# Nanobody substitutions against an Enterococcus phosphoribosylanthranilate isomerase

The target was N-(5'-phosphoribosyl)anthranilate isomerase from Enterococcus, an enzyme of tryptophan biosynthesis. The site combined strand residues with neighboring loops and helices.

Target sequence: MSKIKFCGIQPDSDLDYINQLAPDYIGMVFAPKSKRVVTFEEAKKISQTLKPEITRVGVFVDAPESLIAKLVNNQVIQVIQLHGAEDEATIRHYQQTLKIPVIKAFGIQTPDDVKKAIQSSADYLLFDYKVAGSGKTFDWRYIQEVKRNYFLAGGINSENLKDALSLNPYAIDLSSAIETNGRKDNQKMTTIINIMRG

Starting nanobody: QVQLQESGGGLVQPGGSLRLSCAASGDISSFAFLGWYRQSPGKQRELVATIKAAGSTLHVYSVKGRFTISRENAKNAWYLQMNSLKPEDTGVYYCHAFDRDLSNSWGQGTQVTVSS

Folding the sequences together gives this model.
């Protein structure tokens, strides 16, 4: 049964409601250009408020090592998601020095993108549409034969969720599809939970 | 999945000490995080202390200087030494392990009661 990740959690998110829904993962974005970026102190408060059963994923785009290490060492995040151009040496570096799981995101547009991704040393893959934040999906036929554990992201919403689940991903990763006016929407999050757990 | 069992809880007077132990059914050397959480009546479970595979520890502010987390990989165990106990430390203490396969393991909990 696929796991659920709600990404882009911010200080104005309804954390009490998210606690009640109990997704498997939440994502906090530390990329400066993101609409959903959080500071260290904001992320610390979110992590302190959320139930410990919810795993905290830090989402980075070519971030400085000092930021990632600070977040891990302060127990603000438990998992590193590298969503930029980070190379294999960077992935292995974090695995060796911080000794926590690393997710590497890959933008998918062609079958060759998938072939590259499955060679990665990351603990988990994440498949996203090539243009991040577009709300579009890629052709999911490209990943039907993938045997690696992966998070499936990019354009997933309540209308296509059952098709995404049919691929048996490790996890479904949602961001904009569970928002209204840039804020996490309680009813949209509830709809996703009911489909995945009902 | 690794099974966890707490021991060492009990009733103690303010200012007293207890040592909690968590025994794991399997190898703990590769776990990313080992920890202790507690739950006071009417509240959600909260972090007390963690020790990472990389060796560093974190203790929350309310227990700094009084509690110490430690681990013994050879025995598949970790510990919480609790000194200078206060009534607000009363609660059910749970051991926790987070593995690189993204799994969370929890113990059943052990009661700690600090009674004046």
């Amino acid at each position: 049964m696929s796991k659920i990740k709600f990404c882009g959690i911010q200080p104005d998110s309804d954390l009490d409601y998210i606690n009640q829904l109990a997704p498997d993962y939440i994502g906090m974005v530390f990329a400066p250009k993101s609409k959903r970026v959080v500071t260290f102190e904001e992320a610390k408060k979110i992590s302190q408020t959320l139930k410990p059963e919810i795993t905290r994923v830090g989402v980075f785009v070519d971030a400085p090592e000092s930021l990632i290490a600070k977040l891990v060492n302060n127990q603000v995040i438990q998992v590193i998601q590298l969503h930029g151009a980070e190379d294999e040496a960077t992935i292995r570096h974090y695995q060796q020095t911080l000794k926590i799981p690393v997710i590497k995101a890959f933008g998918i547009q062609t079958p060759d993108d998938v072939k590259k991704a499955i060679q990665s040393s990351a603990d988990y893959l994440l498949f996203d549409y090539k243009v991040a934040g577009s709300g579009k999906t890629f052709d999911w036929r490209y990943i039907q034969e993938v045997k690696r554990n992966y998070f499936l992201a990019g354009g997933i919403n309540s209308e296509n969720l059952k098709d995404a689940l049919s691929l048996n991903p490790y996890a479904i990763d949602l961001s904009s599809a569970i928002e209204t006016n840039g804020r996490k929407d309680n009813q949209k999050m509830t709809t996703i939970i009911n489909i995945m757990r009902g | 999945q690794v099974q966890l069992q707490e021991s060492g809880g009990g009733l103690v007077q303010p200012g007293g000490s207890l040592r909690l132990s968590c025994a794991a059914s399997g190898d703990i050397s590769s776990f990313a995080f080992l920890g202790w959480y507690r739950q006071s009546p009417g509240k959600q479970r909260e972090l007390v202390a963690t020790i990472k595979a990389a060796g560093s520890t974190l203790h929350v502010y309310s227990v700094k200087g009084r509690f110490t987390i430690s681990r013994e990989n050879a025995k598949n165990a970790w510990y919480l030494q609790m000194n200078s106990l206060k009534p607000e430390d009363t609660g059910v203490y749970y051991c926790h392990a987070f593995d690189r396969d993204l799994s969370n393991s929890w113990g059943q909990g052990t009661q700690v009661t600090v009674s004046s």

Numbering runs sequentially along each chain, not by an antibody scheme. All structures and binding effects were computed, and none was checked by experiment.

The nanobody's CDR3 lay against target Tyr25, Thr55, Val79, Pro101, Tyr124, Phe151 and Tyr170. CDR1 and CDR2 met target Asn73 to Gln78, Lys99 and Ile100, while the framework covered target Pro52. Substitutions always refer to the nanobody. Each design was compared with its parent, the best sequence up to that point.

## CDR3 and the flanking loops

The first design was T50P + R100L + L102F. Thr50 had hydrogen-bonded to target Gln75, Arg100 had grazed target Pro101 and Tyr124, and Leu102 had sat among target Tyr25, Val79, Pro101, Tyr124, Phe151 and Tyr170. The result was a much poorer predicted binder, with no reliable pose. Proline may have distorted its strand, or phenylalanine may have crowded the aromatic patch.

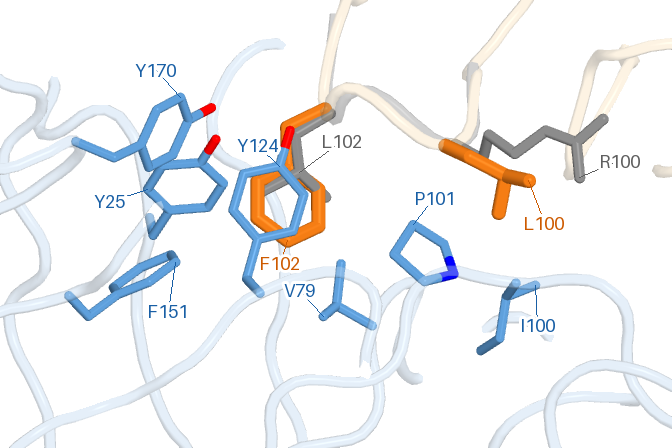
L102F and R100L near target Tyr25, Pro101 and Tyr124, with old side chains gray, new ones orange and target residues blue. These views use one predicted model apiece and draw its polar contacts as dashes; the text counts only contacts that most of the models share.

In L58F + N104H, the outgoing Leu58 had rested on target Asn74 and Gln75, and Asn104 had hydrogen-bonded to target Thr55. The calculation strongly favored this design, which became the parent. Both new residues kept the same partners. A flat phenyl ring may cover the target's amides more fully, and histidine can hydrogen-bond while offering more surface, but their contributions were not separated.

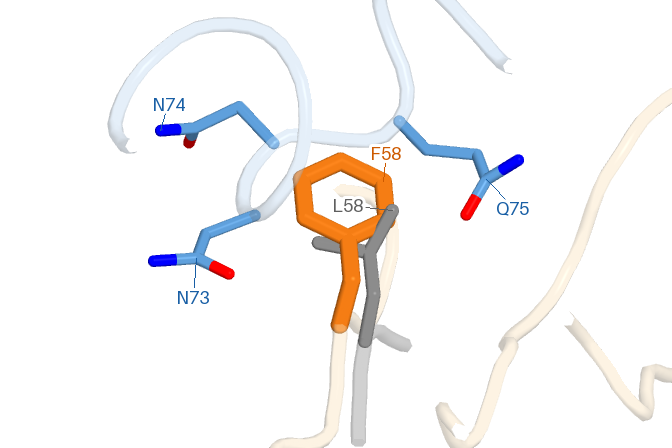
L58F beside target Asn73, Asn74 and Gln75.

Next came S30R + A54S + D101R. Ser30 had no stable contact, Ala54 had brushed target Thr97, Leu98 and Lys99, and Asp101 had bonded through its backbone to target Tyr124. The set was predicted to be tolerated, without a gain, so the parent stayed. Arg30 found no partner, Ser54 remained peripheral, and the nanobody's Arg100 settled on target Pro101. Arg101 kept the backbone bond, which probably explains why a charge reversal there was acceptable.

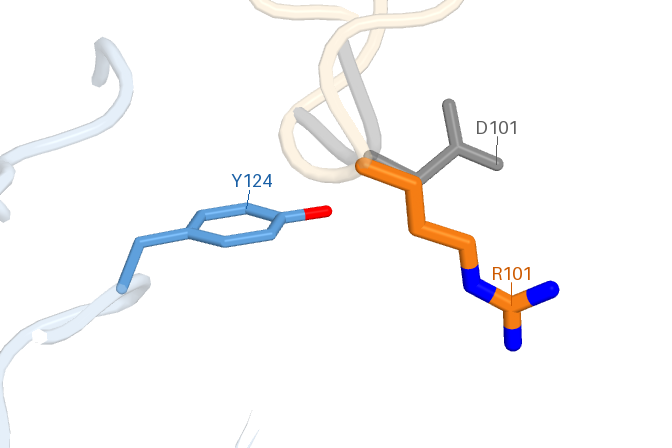
D101R beside target Tyr124.

F33L + S56R + L102F replaced Phe33, which had contacted target Val72, Gln75, Gln78 and Ile100, along with Ser56, just within reach of target Asn73, and Leu102 in the aromatic patch. By the model, this design was far less likely to bind, and its placement was uncertain. Phenylalanine at 102 was again a suspect, though either companion could have contributed.

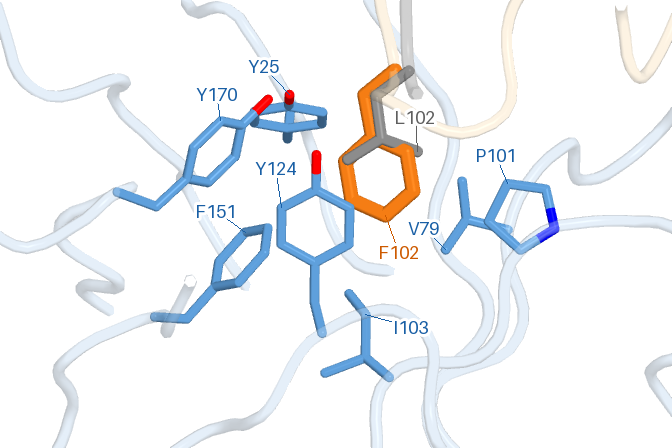
L102F among target Tyr25, Val79, Tyr124, Phe151 and Tyr170.

F98Y + D101Y + L102I lay entirely in CDR3. Phe98 had nestled against target Thr55, Gln78, Val79 and Pro101, with Asp101 and Leu102 at target Tyr124. It was predicted to be severely damaging, and no convincing complex emerged. Tyrosine at 98 may have buried a hydroxyl without a partner, while isoleucine's branch near the backbone may have fitted poorly at 102.

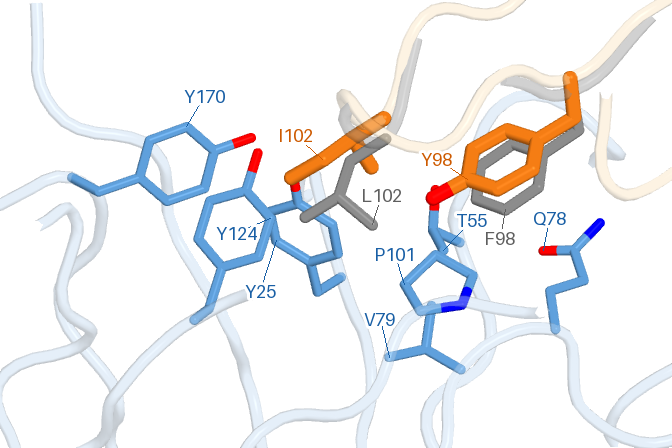
L102I and F98Y, laid onto the parent's pose, near target Tyr25, Thr55, Val79 and Pro101.

F33L + H104M exchanged the ring lying against target Gln75 and Gln78, and the histidine bonded to target Thr55. The calculation heavily disfavored the pair and gave no dependable pose. Methionine cannot readily replace that hydrogen bond, but F33L was also present, so the cause remained ambiguous.

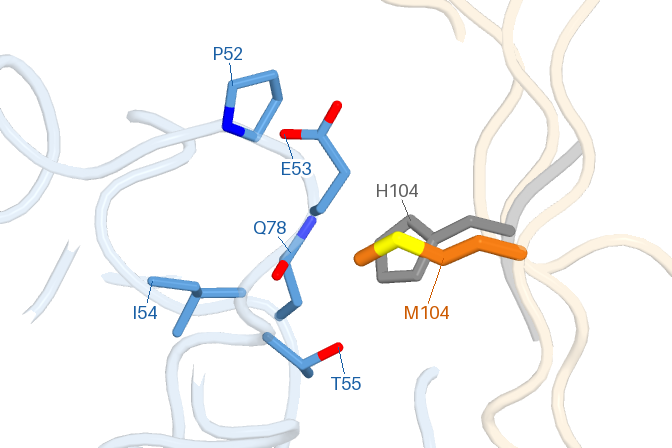
H104M near target Pro52, Glu53 and Thr55.

S56I + R100T + L102I changed Leu102 in its patch and two marginal residues, Ser56 near target Asn73 and Arg100 near target Lys99, Pro101 and Tyr124. This was a far poorer predicted binder, although it kept a pose. Ile56 and Thr100 made only glancing contacts. Ile102 touched target Val79 but no longer reached Phe151 or Tyr170, and the nanobody's Phe98 lost target Val79. That suggested leucine's shape mattered beyond its hydrophobicity.

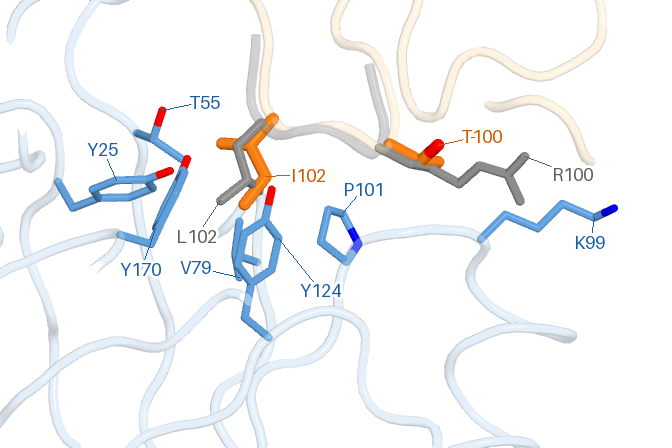
L102I and R100T near target Tyr25, Val79, Pro101 and Tyr124.

## The polar rim and the strand face

K52G + F58L + H104N removed Lys52, then hydrogen-bonded to target Asn73, and reverted the residues facing target Asn74, Gln75 and Thr55. The model rated binding much less likely. Gly52 made no lasting contact, Leu58 kept only target Gln75, and Asn104 scarcely reached target Thr55. Ser56 and Arg100 gained contacts, but framework Arg45 and Leu47 slipped off target Pro52 and Gln75. Undoing the earlier gain plausibly explained part of the loss.

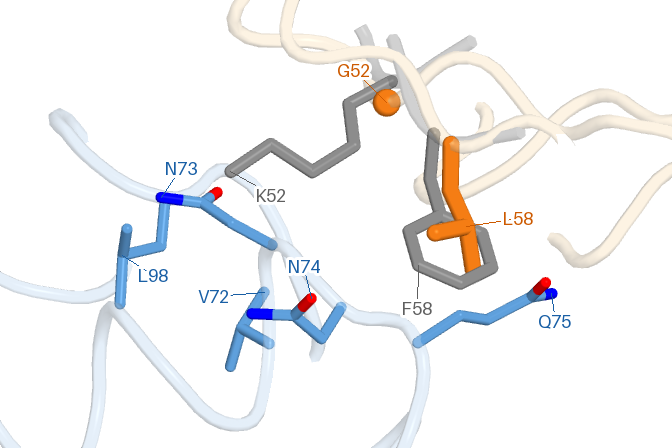
F58L and K52G near target Val72, Asn73, Asn74 and Gln75.

F98W + D101G + L102I altered the phenylalanine over target Val79 and Pro101, the aspartate whose backbone held target Tyr124, and the adjacent leucine. It was strongly disfavored by the calculation, which could not place it reliably. Tryptophan may have been too large, and glycine may have loosened the loop.

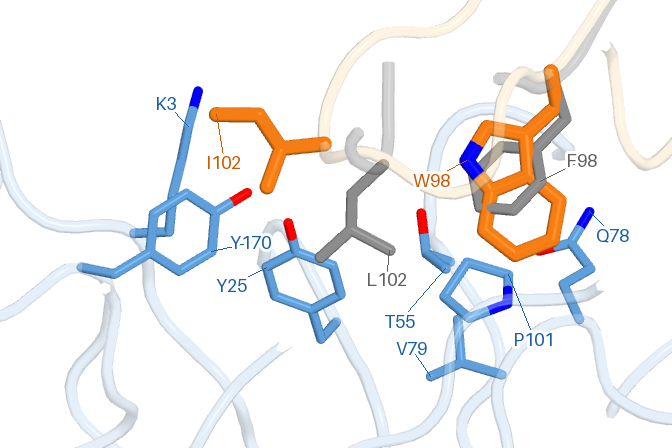
L102I and F98W, laid onto the parent's pose, near target Tyr25, Thr55, Val79 and Pro101.

In A32F + T50H, Ala32 had touched target Ile100 and Thr50 had leaned on target Gln75. The pair was predicted to be very damaging, leaving no trustworthy pose. Both substitutions put rings where small side chains already met the target, so crowding was a reasonable guess.

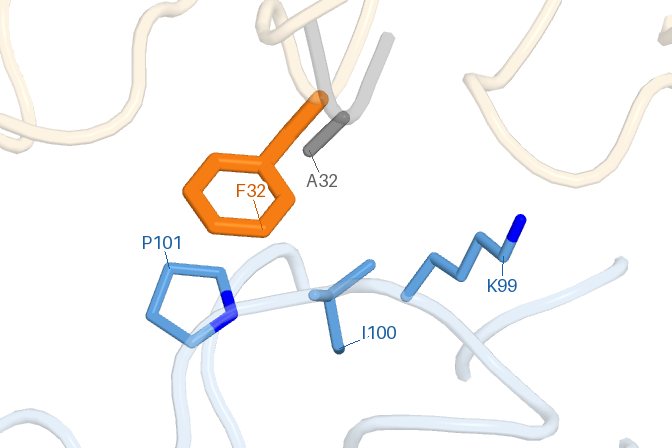
A32F beside target Lys99, Ile100 and Pro101.

F33I + A54S + D101R revisited Phe33, spread across target Val72, Gln75, Gln78 and Ile100, plus Ala54 near target Leu98 and Asp101 at target Tyr124. It was a better predicted binder and became the parent. Ile33 retained only target Gln78, Ser54 contacted target Leu98, and Arg101 preserved the backbone bond. The nanobody's Lys52 traded target Asn73 for hydrogen bonds to Gln75 and the Val72 backbone, while Ser56 took up Asn73.

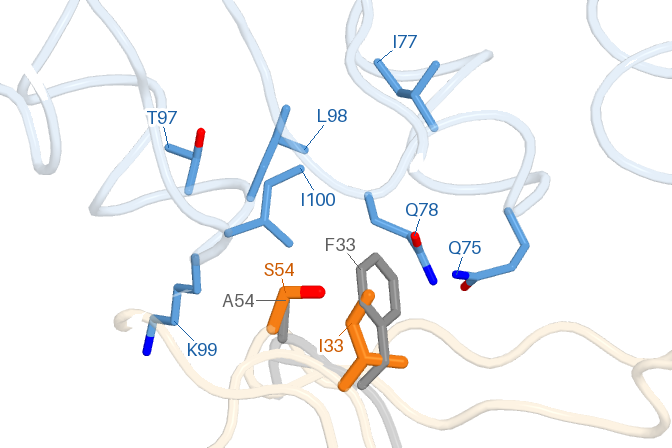
F33I and A54S near target Gln75, Gln78, Leu98 and Ile100.

## CDR1 and CDR2 alongside the CDR3 contacts

I33E + S54G + F98I replaced Ile33 at target Gln78, Ser54 at target Leu98, and Phe98 over target Val79 and Pro101. It was far less likely to bind, by the model, and lacked a credible pose. Burying a charge at 33 or losing the ring at 98 could each have been costly. Glutamate failing while isoleucine had been accepted hinted that 33 prefers a nonpolar residue, although leucine had appeared only in losing designs, so shape may matter too.

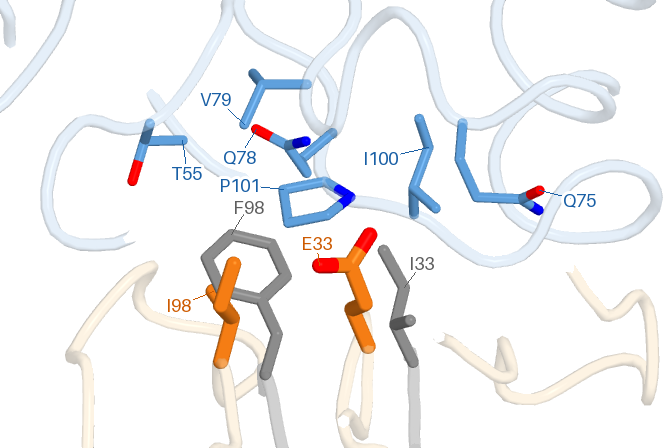
F98I and I33E near target Thr55, Gln78, Val79 and Pro101.

A32V + R100H + L102F involved Ala32 against target Ile100, Leu102 in the aromatic patch, and Arg100, which in this parent formed a salt bridge with target Asp123. The calculation sharply disfavored it and found no settled pose. Histidine, shorter and mostly neutral, would probably lose the salt bridge, while the other substitutions added bulk at existing contacts.

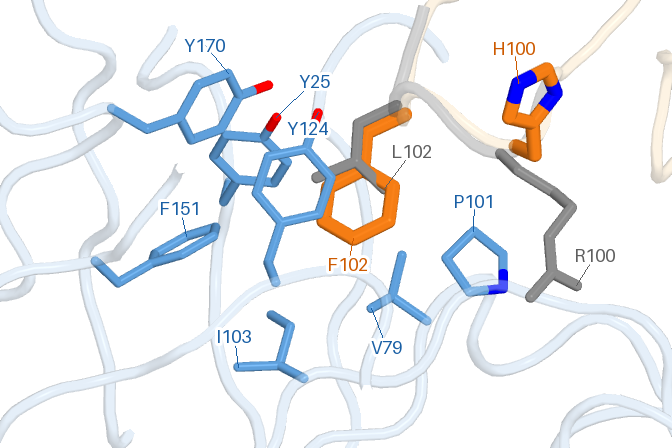
L102F and R100H near target Tyr25, Pro101, Tyr124 and Phe151.

S30R + K52L + S103N changed two serines without stable contacts and the lysine bonded to target Val72 and Gln75. This combination was predicted to be advantageous and became the parent. Arg30 and Asn103 stayed clear of the target, and Leu52 only skimmed target Val72, Asn73 and Gln75. Ile33 gained target Gln75, while Leu47 lost it and Thr50 lost its hydrogen bond there. The contacts did not explain the gain.

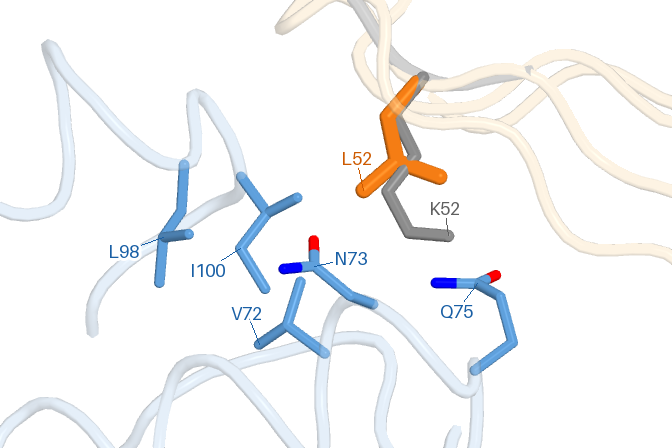
K52L near target Val72, Asn73 and Gln75.

A53Q + F98W + L102F enlarged Ala53, which had touched target Lys99, and both hydrophobic CDR3 residues around target Pro101. The design was a much poorer predicted binder with no well-defined pose. Two larger rings probably overfilled the strand face.

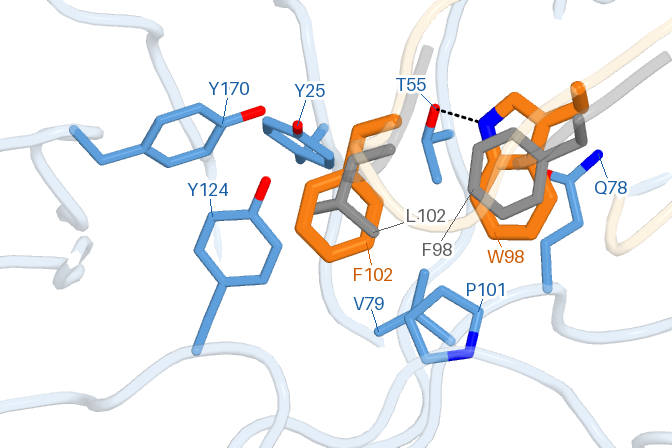
L102F and F98W near target Tyr25, Val79, Pro101 and Tyr124.

## What this surface wants

The best design carried S30R + F33I + K52L + A54S + L58F + D101R + S103N + N104H. It was a far better predicted binder than the start, with a confidently modeled interface.

Final nanobody: QVQLQESGGGLVQPGGSLRLSCAASGDISRFAILGWYRQSPGKQRELVATILASGSTFHVYSVKGRFTISRENAKNAWYLQMNSLKPEDTGVYYCHAFDRRLNHSWGQGTQVTVSS

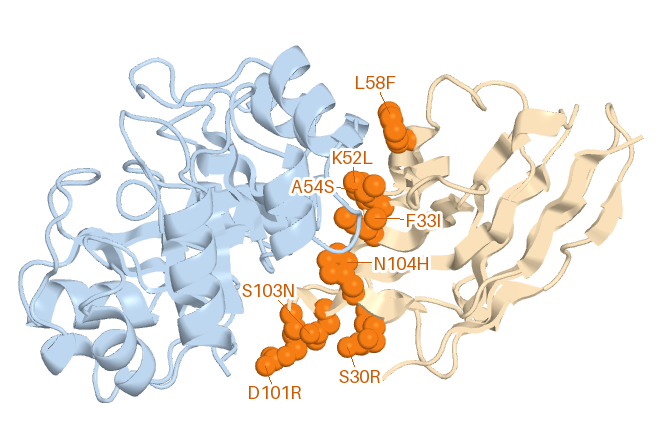
The final complex, with the target pale blue, the nanobody pale orange and side chains differing from the start as orange spheres.

The predictions favored keeping the nanobody's Phe98 over target Val79 and Pro101, and Leu102 in the target's aromatic patch. Every design changing either fared much worse, though always with other substitutions present. Around this core they favored Phe58 against target Asn74 and Gln75, hydrogen-bonding His104 at target Thr55, and Arg100 near target Asp123. Framework Tyr37, Arg45 and Trp106 covered target Pro52 and were never varied.

On the rim, the calculation favored a combination with compact, nonpolar Ile33 and small polar serines at 54 and 56. Position 52 did not need lysine's hydrogen bonds, and 101, which bonded through its backbone, accepted either charge. The predictions argued against extra bulk at 32, 50 and 53, proline at 50, a charge at 33, and reshaping 98 or 102, even conservatively.